Side-chain replacements in a minibinder against 7,8-dihydroneopterin aldolase

The target is 7,8-dihydroneopterin aldolase from Alloprevotella sp. Lung230.

Target sequence: MHLQSTEILLRDLRFYARHGVLEQERTVGNAYTVNLTLRLSDAGAAVFDDRLDGTISYAEVYALVREEMHTPSSLLEHVAGRILRRLFETFDLLEHAVVEVCKDNPPMSAHTAGCCARLTATR

Starting binder sequence: GETLEEILARVELTYEDNKARGRLEDFKLAIIYILENDLGPLRKAGKLSPEDMQEIKDFAREIVAKRDFEGVSKEEILDEVEAFLQ

A model of the two together, with the target as the first chain:
């Protein structure tokens, strides 16, 4: 058997924040949903030997994402970019990541569940 | 910076906006954000007196008692405020 890929998914992380350029967005804020897919370069120690040093702590990932989400930006792309940069700076095992930041129920009259920025990066 | 009175007034605006948009479930997330990002810096700077801390507690109780919270636990909101005040 050959382990080819290991991904850690953090699904539907919920935040409130003041991203955007509109006055109400910067004053009142909006809810956000963040989704992460994190691919590890070598997770064999975690997968086969139950070793913590073979994976990435989802609690540390959550804390990092929360900090960046709580720092306002004008663009969702910029928020997602800050998250990507911090992830690769923090976790040596991370080889590939997808970060999706969605503004839920935006303050426009569009019938949408949200508007999102999705960024994909490799080390 | 922003004063306690200004922050509390913004909580009212935040509630009304989320209510008008049918998203009161987001209000708990907004309270967590306000505690950490608006009130947290005041506490770190030593700008929240014991009287101010009591005012925050009383304000939270009044909002929970006098506002409609469809789909959001009033207890969870008060728990977040109490955790901040500790």
């Amino acid at each position: 058997m050959h382990l080819q890929s290991t991904e850690i998914l953090l699904r539907d992380l919920r935040f409130y924040a003041r991203h955007g350029v509109l006055e109400q967005e910067r004053t009142v804020g909006n809810a956000y949903t963040v989704n992460l897919t994190l691919r590890l370069s070598d997770a064999g120690a975690a997968v086969f030997d139950d070793r913590l040093d073979g994976t990435i702590s989802y609690a540390e990932v959550y804390a990092l994402v929360r900090e960046e989400m709580h720092t306002p930006s004008s663009l969702l792309e910029h928020v997602a970019g800050r998250i990507l940069r911090r992830l690769f700076e923090t976790f040596d095992l991370l080889e590939h990541a997808v970060v999706e930041v969605c503004k839920d129920n935006p303050p426009m009259s569009a019938h949408t569940a949200g508007c999102c920025a999705r960024l994909t990066a490799t080390r | 910076g922003e004063t306690l009175e200004e922050i509390l007034a913004r909580v009212e605006l935040t509630y009304e906006d989320n209510k008008a948009r049918g998203r009161l479930e987001d209000f708990k997330l907004a309270i967590i954000y306000i505690l950490e990002n608006d009130l947290g810096p005041l506490r770190k700077a030593g700008k929240l007196s014991p009287e101010d801390m009591q005012e925050i507690k009383d304000f939270a109780r009044e909002i929970v008692a006098k506002r409609d919270f469809e789909g959001v636990s009033k207890e969870e909101i008060l728990d977040e405020v109490e955790a901040f005040l500790q």

All structures and outcomes here are computed, with no laboratory measurement behind them.

1. The N18L variant is a better predicted binder than the starting design. In the binder's first helix, N18 hydrogen bonds to Y16 on a target strand, whereas leucine packs against that tyrosine. The aromatic ring apparently favors a nonpolar neighbor over a polar one. This variant becomes the incumbent, the design that subsequent replacements are made in and compared with.

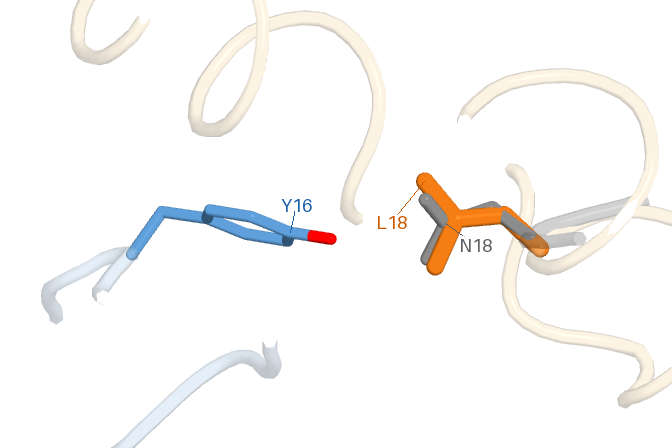
N18L beside target Y16, with the old side chain in gray, the new one in orange and target residues in blue. Throughout, dashed lines are the polar contacts of just the one model drawn; the description keeps to bonds found in a majority of the models.

2. R23S is neutral with respect to predicted affinity. In the second helix, R23 rests against target N105 and lies near the like-charged target R14. Serine removes that charge pairing and hydrogen bonds to N105, while binder R21 gains contacts with target N105 and P107. These changes bring no net benefit, and R23 stays.

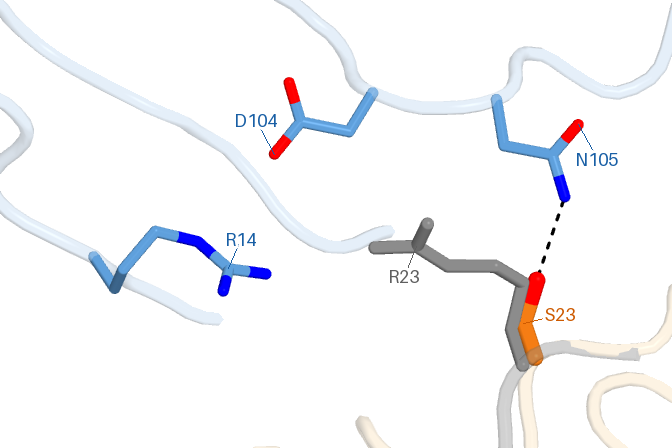
R23S with target R14, D104 and N105.

3. D17H roughly matches the incumbent in the prediction. Like aspartate, this first-helix histidine hydrogen bonds to target Q24 and lies against V28, and it adds bonds to target N30 and the G29 backbone. Binder R21 loses its own bond to G29, and binder T14 and L29 each lose a packing contact, which may offset the gains. The replacement is not adopted.

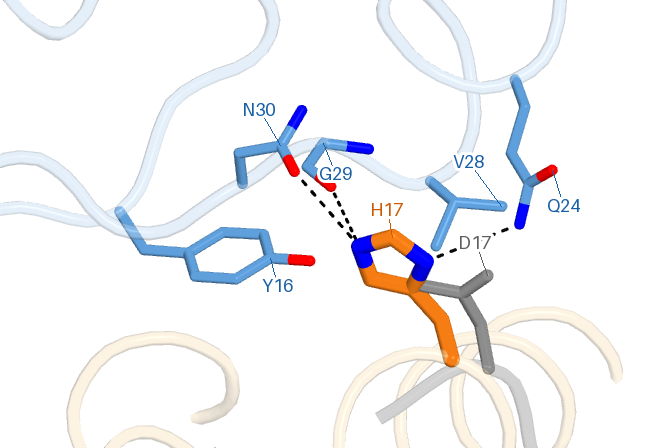
D17H with target Q24, V28, G29 and N30.

4. T3S+Y33F+E70T is neutral for predicted binding. Binder loop positions 3 and 70 make no steady contact with the target before or after. In the second helix, F33 packs against target Y16, A17, R18 and H70 just as tyrosine does, suggesting that the ring matters more than its hydroxyl. The incumbent is unchanged.

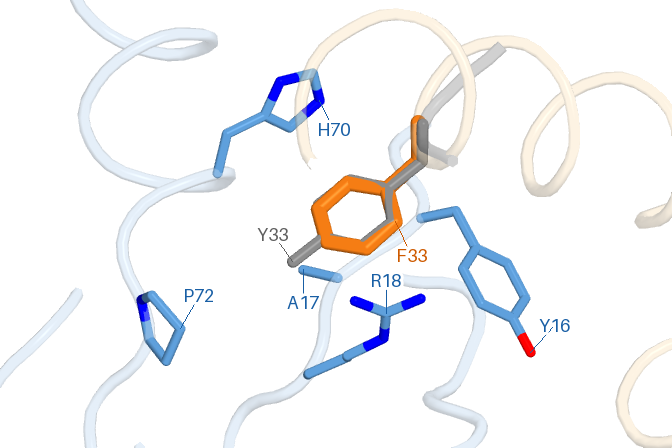
Y33F with target Y16, A17, R18 and H70.

5. With T14V+Y33F+D38E, predicted binding suffers. Valine in the first helix keeps threonine's contact with target V28, F33 keeps the ring contacts, and glutamate in the second helix keeps the salt bridge to target R18. The contacts do not explain the loss. Since Y33F is tolerated in variant 4, T14V or D38E is the likelier cause. The set is discarded.

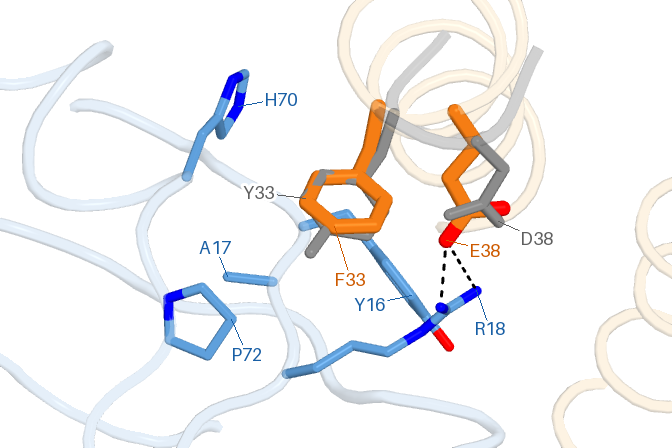
Y33F and D38E with target Y16, A17, R18 and H70.

6. T14V+L29N+Y33F loosens the binder's modelled hold on the target. In the second helix, L29 lies across target R14, F15 and Y16, while asparagine offers only a hydrogen bond to the R14 backbone. V14 adds contact with target Y16, and F33 keeps the same partners. Lost hydrophobic packing at position 29 is a plausible cause, but T14V could contribute. None is retained.

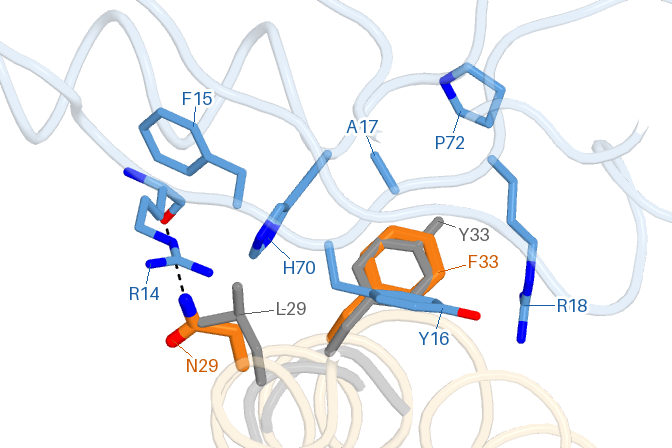
Y33F and L29N with target R14, F15, Y16, A17, R18 and H70.

7. The A30F variant is a worse predicted binder than the incumbent. Both alanine and phenylalanine at this second-helix position touch target Y16. With the larger residue, binder Y33 gains a hydrogen bond to target R18, but binder R10 loses contact with R18 and binder R21 loses its bond to target G29. The space probably fits a methyl group better than a ring, and A30 stays.

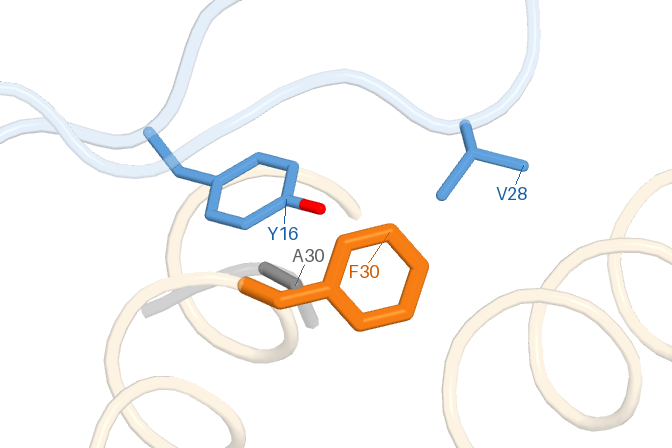
A30F with target Y16 and V28.

8. L29Y+A30W+Y33I greatly reduces predicted affinity. All three original residues contact target Y16 from the second helix. The variant cannot be placed reliably on the target, so its contacts are unknown. Added bulk at positions 29 and 30 and loss of the ring at 33 are all possible causes. The set is rejected.

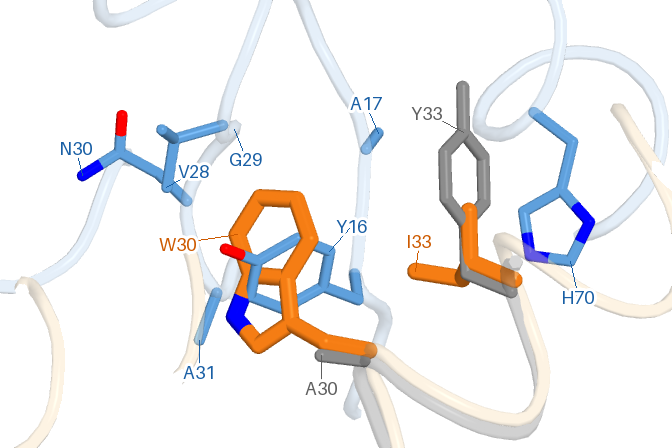
Y33I and A30W, with the variant laid onto the earlier design's pose, near target Y16, A17, V28 and H70.

9. A30W alone falls far below the incumbent in the prediction. Alanine's contact with target Y16 gives way to an uncertain binding position, consistent with tryptophan being too large for the site. This replacement is enough to account for the outcome of variant 8, leaving the effects of L29Y and Y33I unresolved. Alanine remains.

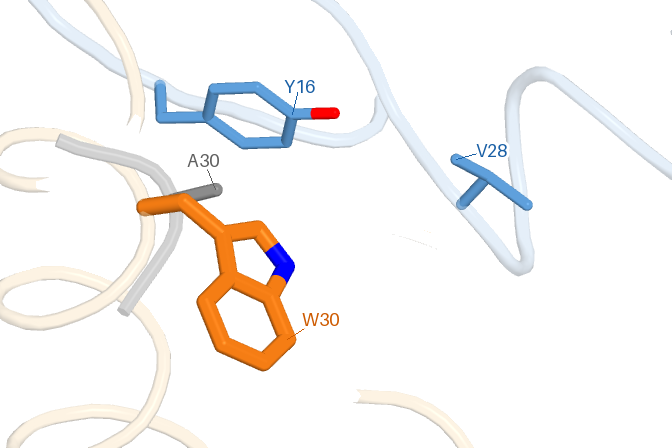
A30W with target Y16 and V28.

10. R21Y is unfavorable for predicted binding. From the first helix, R21 hydrogen bonds to the backbone of target loop residues G29 and N105, whereas tyrosine only grazes N105 and P107. Binder L29 also loses contact with target Y16, although binder R23 gains a salt bridge to target D104. These loops seem better served by a long, flexible hydrogen bond donor, and R21 is kept.

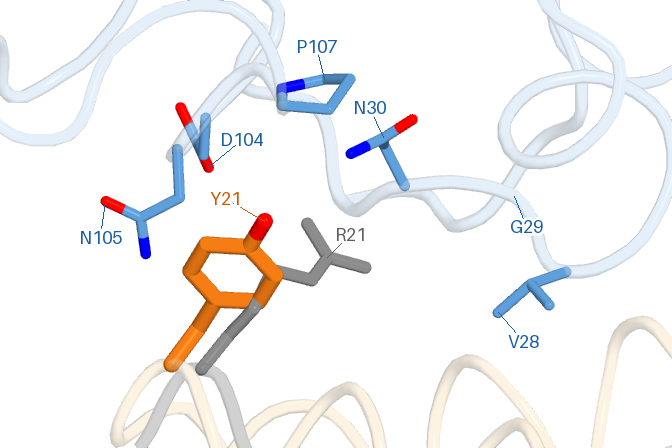
R21Y with target G29, N30, D104, N105 and P107.

11. With L18E, predicted binding suffers greatly. Glutamate still packs against target Y16 and adds a hydrogen bond to it. The likely cost is that of partly burying a charge beside the ring, which one bond does not repay. This agrees with the preference for leucine over asparagine in variant 1, and L18 stays.

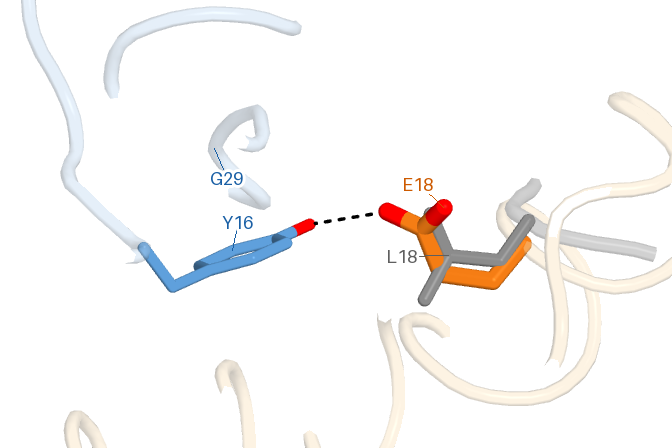
L18E with target Y16 and G29.

12. T14V+D17S+D38E gives a looser modelled hold. Serine keeps the hydrogen bond to target Q24 but loses aspartate's packing against V28. V14 still touches target V28, and E38 still pairs with target R18. The lost packing may matter, but T14V and D38E also appear together in the weaker variant 5, so the cause is unassigned. The incumbent stands.

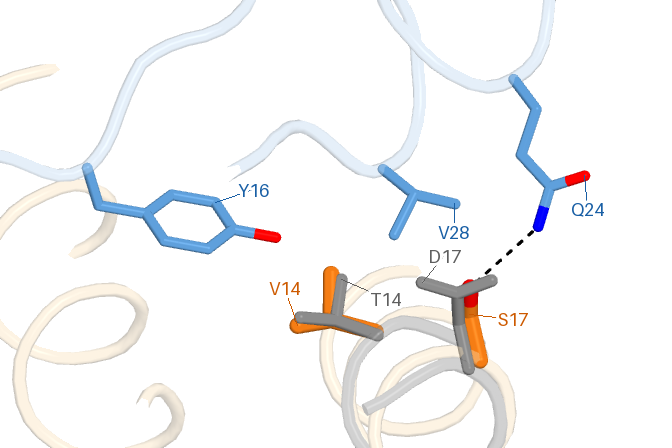
D17S and T14V with target Y16, Q24 and V28.

13. The A30Q variant is a far worse predicted binder than the incumbent and has no dependable placement on the target. Glutamine is flexible and polar, yet it fares badly beside target Y16, as the aromatic replacements do. All three are larger than alanine, making limited room the simplest common explanation. A30 is retained.

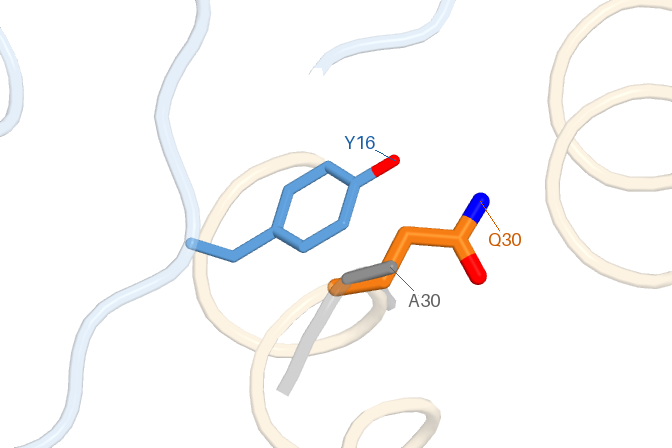
A30Q with target Y16.

14. L18Q+Y33N+N37F sharply reduces predicted affinity. Q18 trades leucine's packing for a hydrogen bond to target Y16. N33 touches Y16 and bonds to its backbone, but gives up target A17, R18 and H70. In the second helix, F37 lies against target R66 and H70, losing asparagine's bond to H70. The salt bridge from binder D38 to target R18 also disappears. Reduced nonpolar cover around Y16 probably contributes, though no replacement is isolated. The set is discarded.

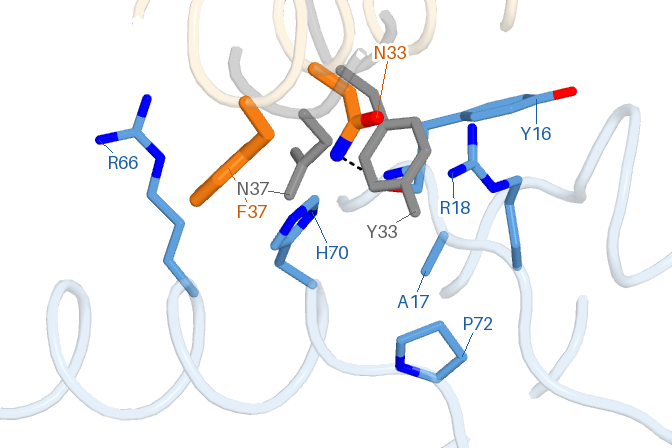
Y33N and N37F with target Y16, A17, R18, R66 and H70.

15. D17H+I32A+Y33F outperforms the incumbent in the prediction. H17 again adds bonds to target N30 and the G29 backbone, while binder R21 loses its G29 bond. F33 preserves the ring contacts. In the second helix, I32 only brushes target R66, and alanine makes no steady contact. D17H is neutral alone and Y33F belongs to a neutral set, so the gain may come from I32A or from the combination. This variant becomes the incumbent, carrying all three replacements forward with N18L.

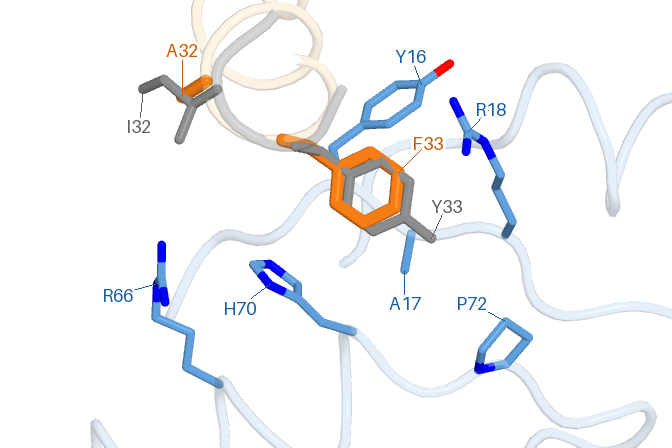
Y33F and I32A with target Y16, A17, R18, R66 and H70.

16. R10Q+H17S+A30W is strongly unfavorable for predicted binding. In the first helix, Q10 hydrogen bonds to target R18, removing a like-charge pairing but losing arginine's packing against target R18 and T27 and its bond to the T27 backbone. S17 keeps target Q24 and V28 but loses the N30 and G29 bonds. W30 touches target Y16, while binder L18 no longer does. A30W is the leading suspect, given variant 9. The incumbent is kept.

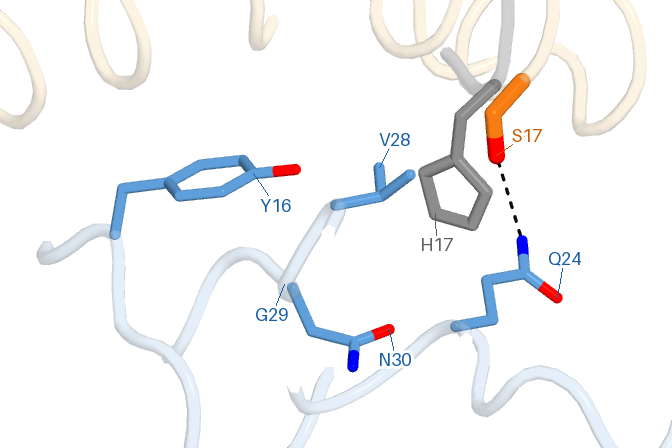
H17S with target Q24, V28, G29 and N30.

The best design overall is variant 15, which carries D17H+N18L+I32A+Y33F. It is predicted to bind far better than the starting design, with a confidently modelled interface.

Final binder sequence: GETLEEILARVELTYEHLKARGRLEDFKLAIAFILENDLGPLRKAGKLSPEDMQEIKDFAREIVAKRDFEGVSKEEILDEVEAFLQ

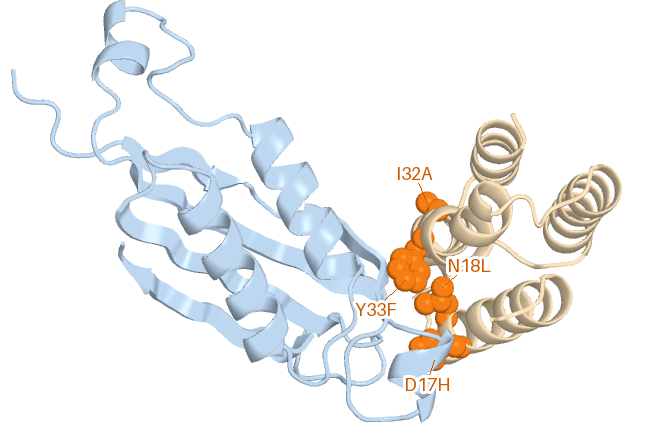
The final complex, with the target in pale blue, the binder in pale orange and side chains that differ from the start as orange spheres.

The predictions favor a close, nonpolar fit around target Y16, supplied by binder L18, L29, A30 and F33. Position 18 prefers leucine to asparagine or glutamate, even though both can hydrogen bond to Y16. Position 30 needs to stay small, since every enlargement tried is unfavorable. Leucine at 29 and an aromatic ring at 33, either tyrosine or phenylalanine, are also favored, although the evidence there comes from combined replacements.

Around this core, the predictions favor polar side chains that reach the target's helices and loops. Arginine is preferred to tyrosine at binder position 21. Histidine at 17 reaches target Q24, G29 and N30, but improves predicted binding only alongside I32A and Y33F. Binder R10 and T14 contact target T27 and V28, respectively. The acidic binder residues D26, E36 and D38 pair with target R14, R66 and R18, in that order, while binder R23 can give way to serine. The main changes to avoid are bulk at 30 and polarity or charge at 18. T14V and D38E warrant caution, as they occur only in sets with weaker predicted binding.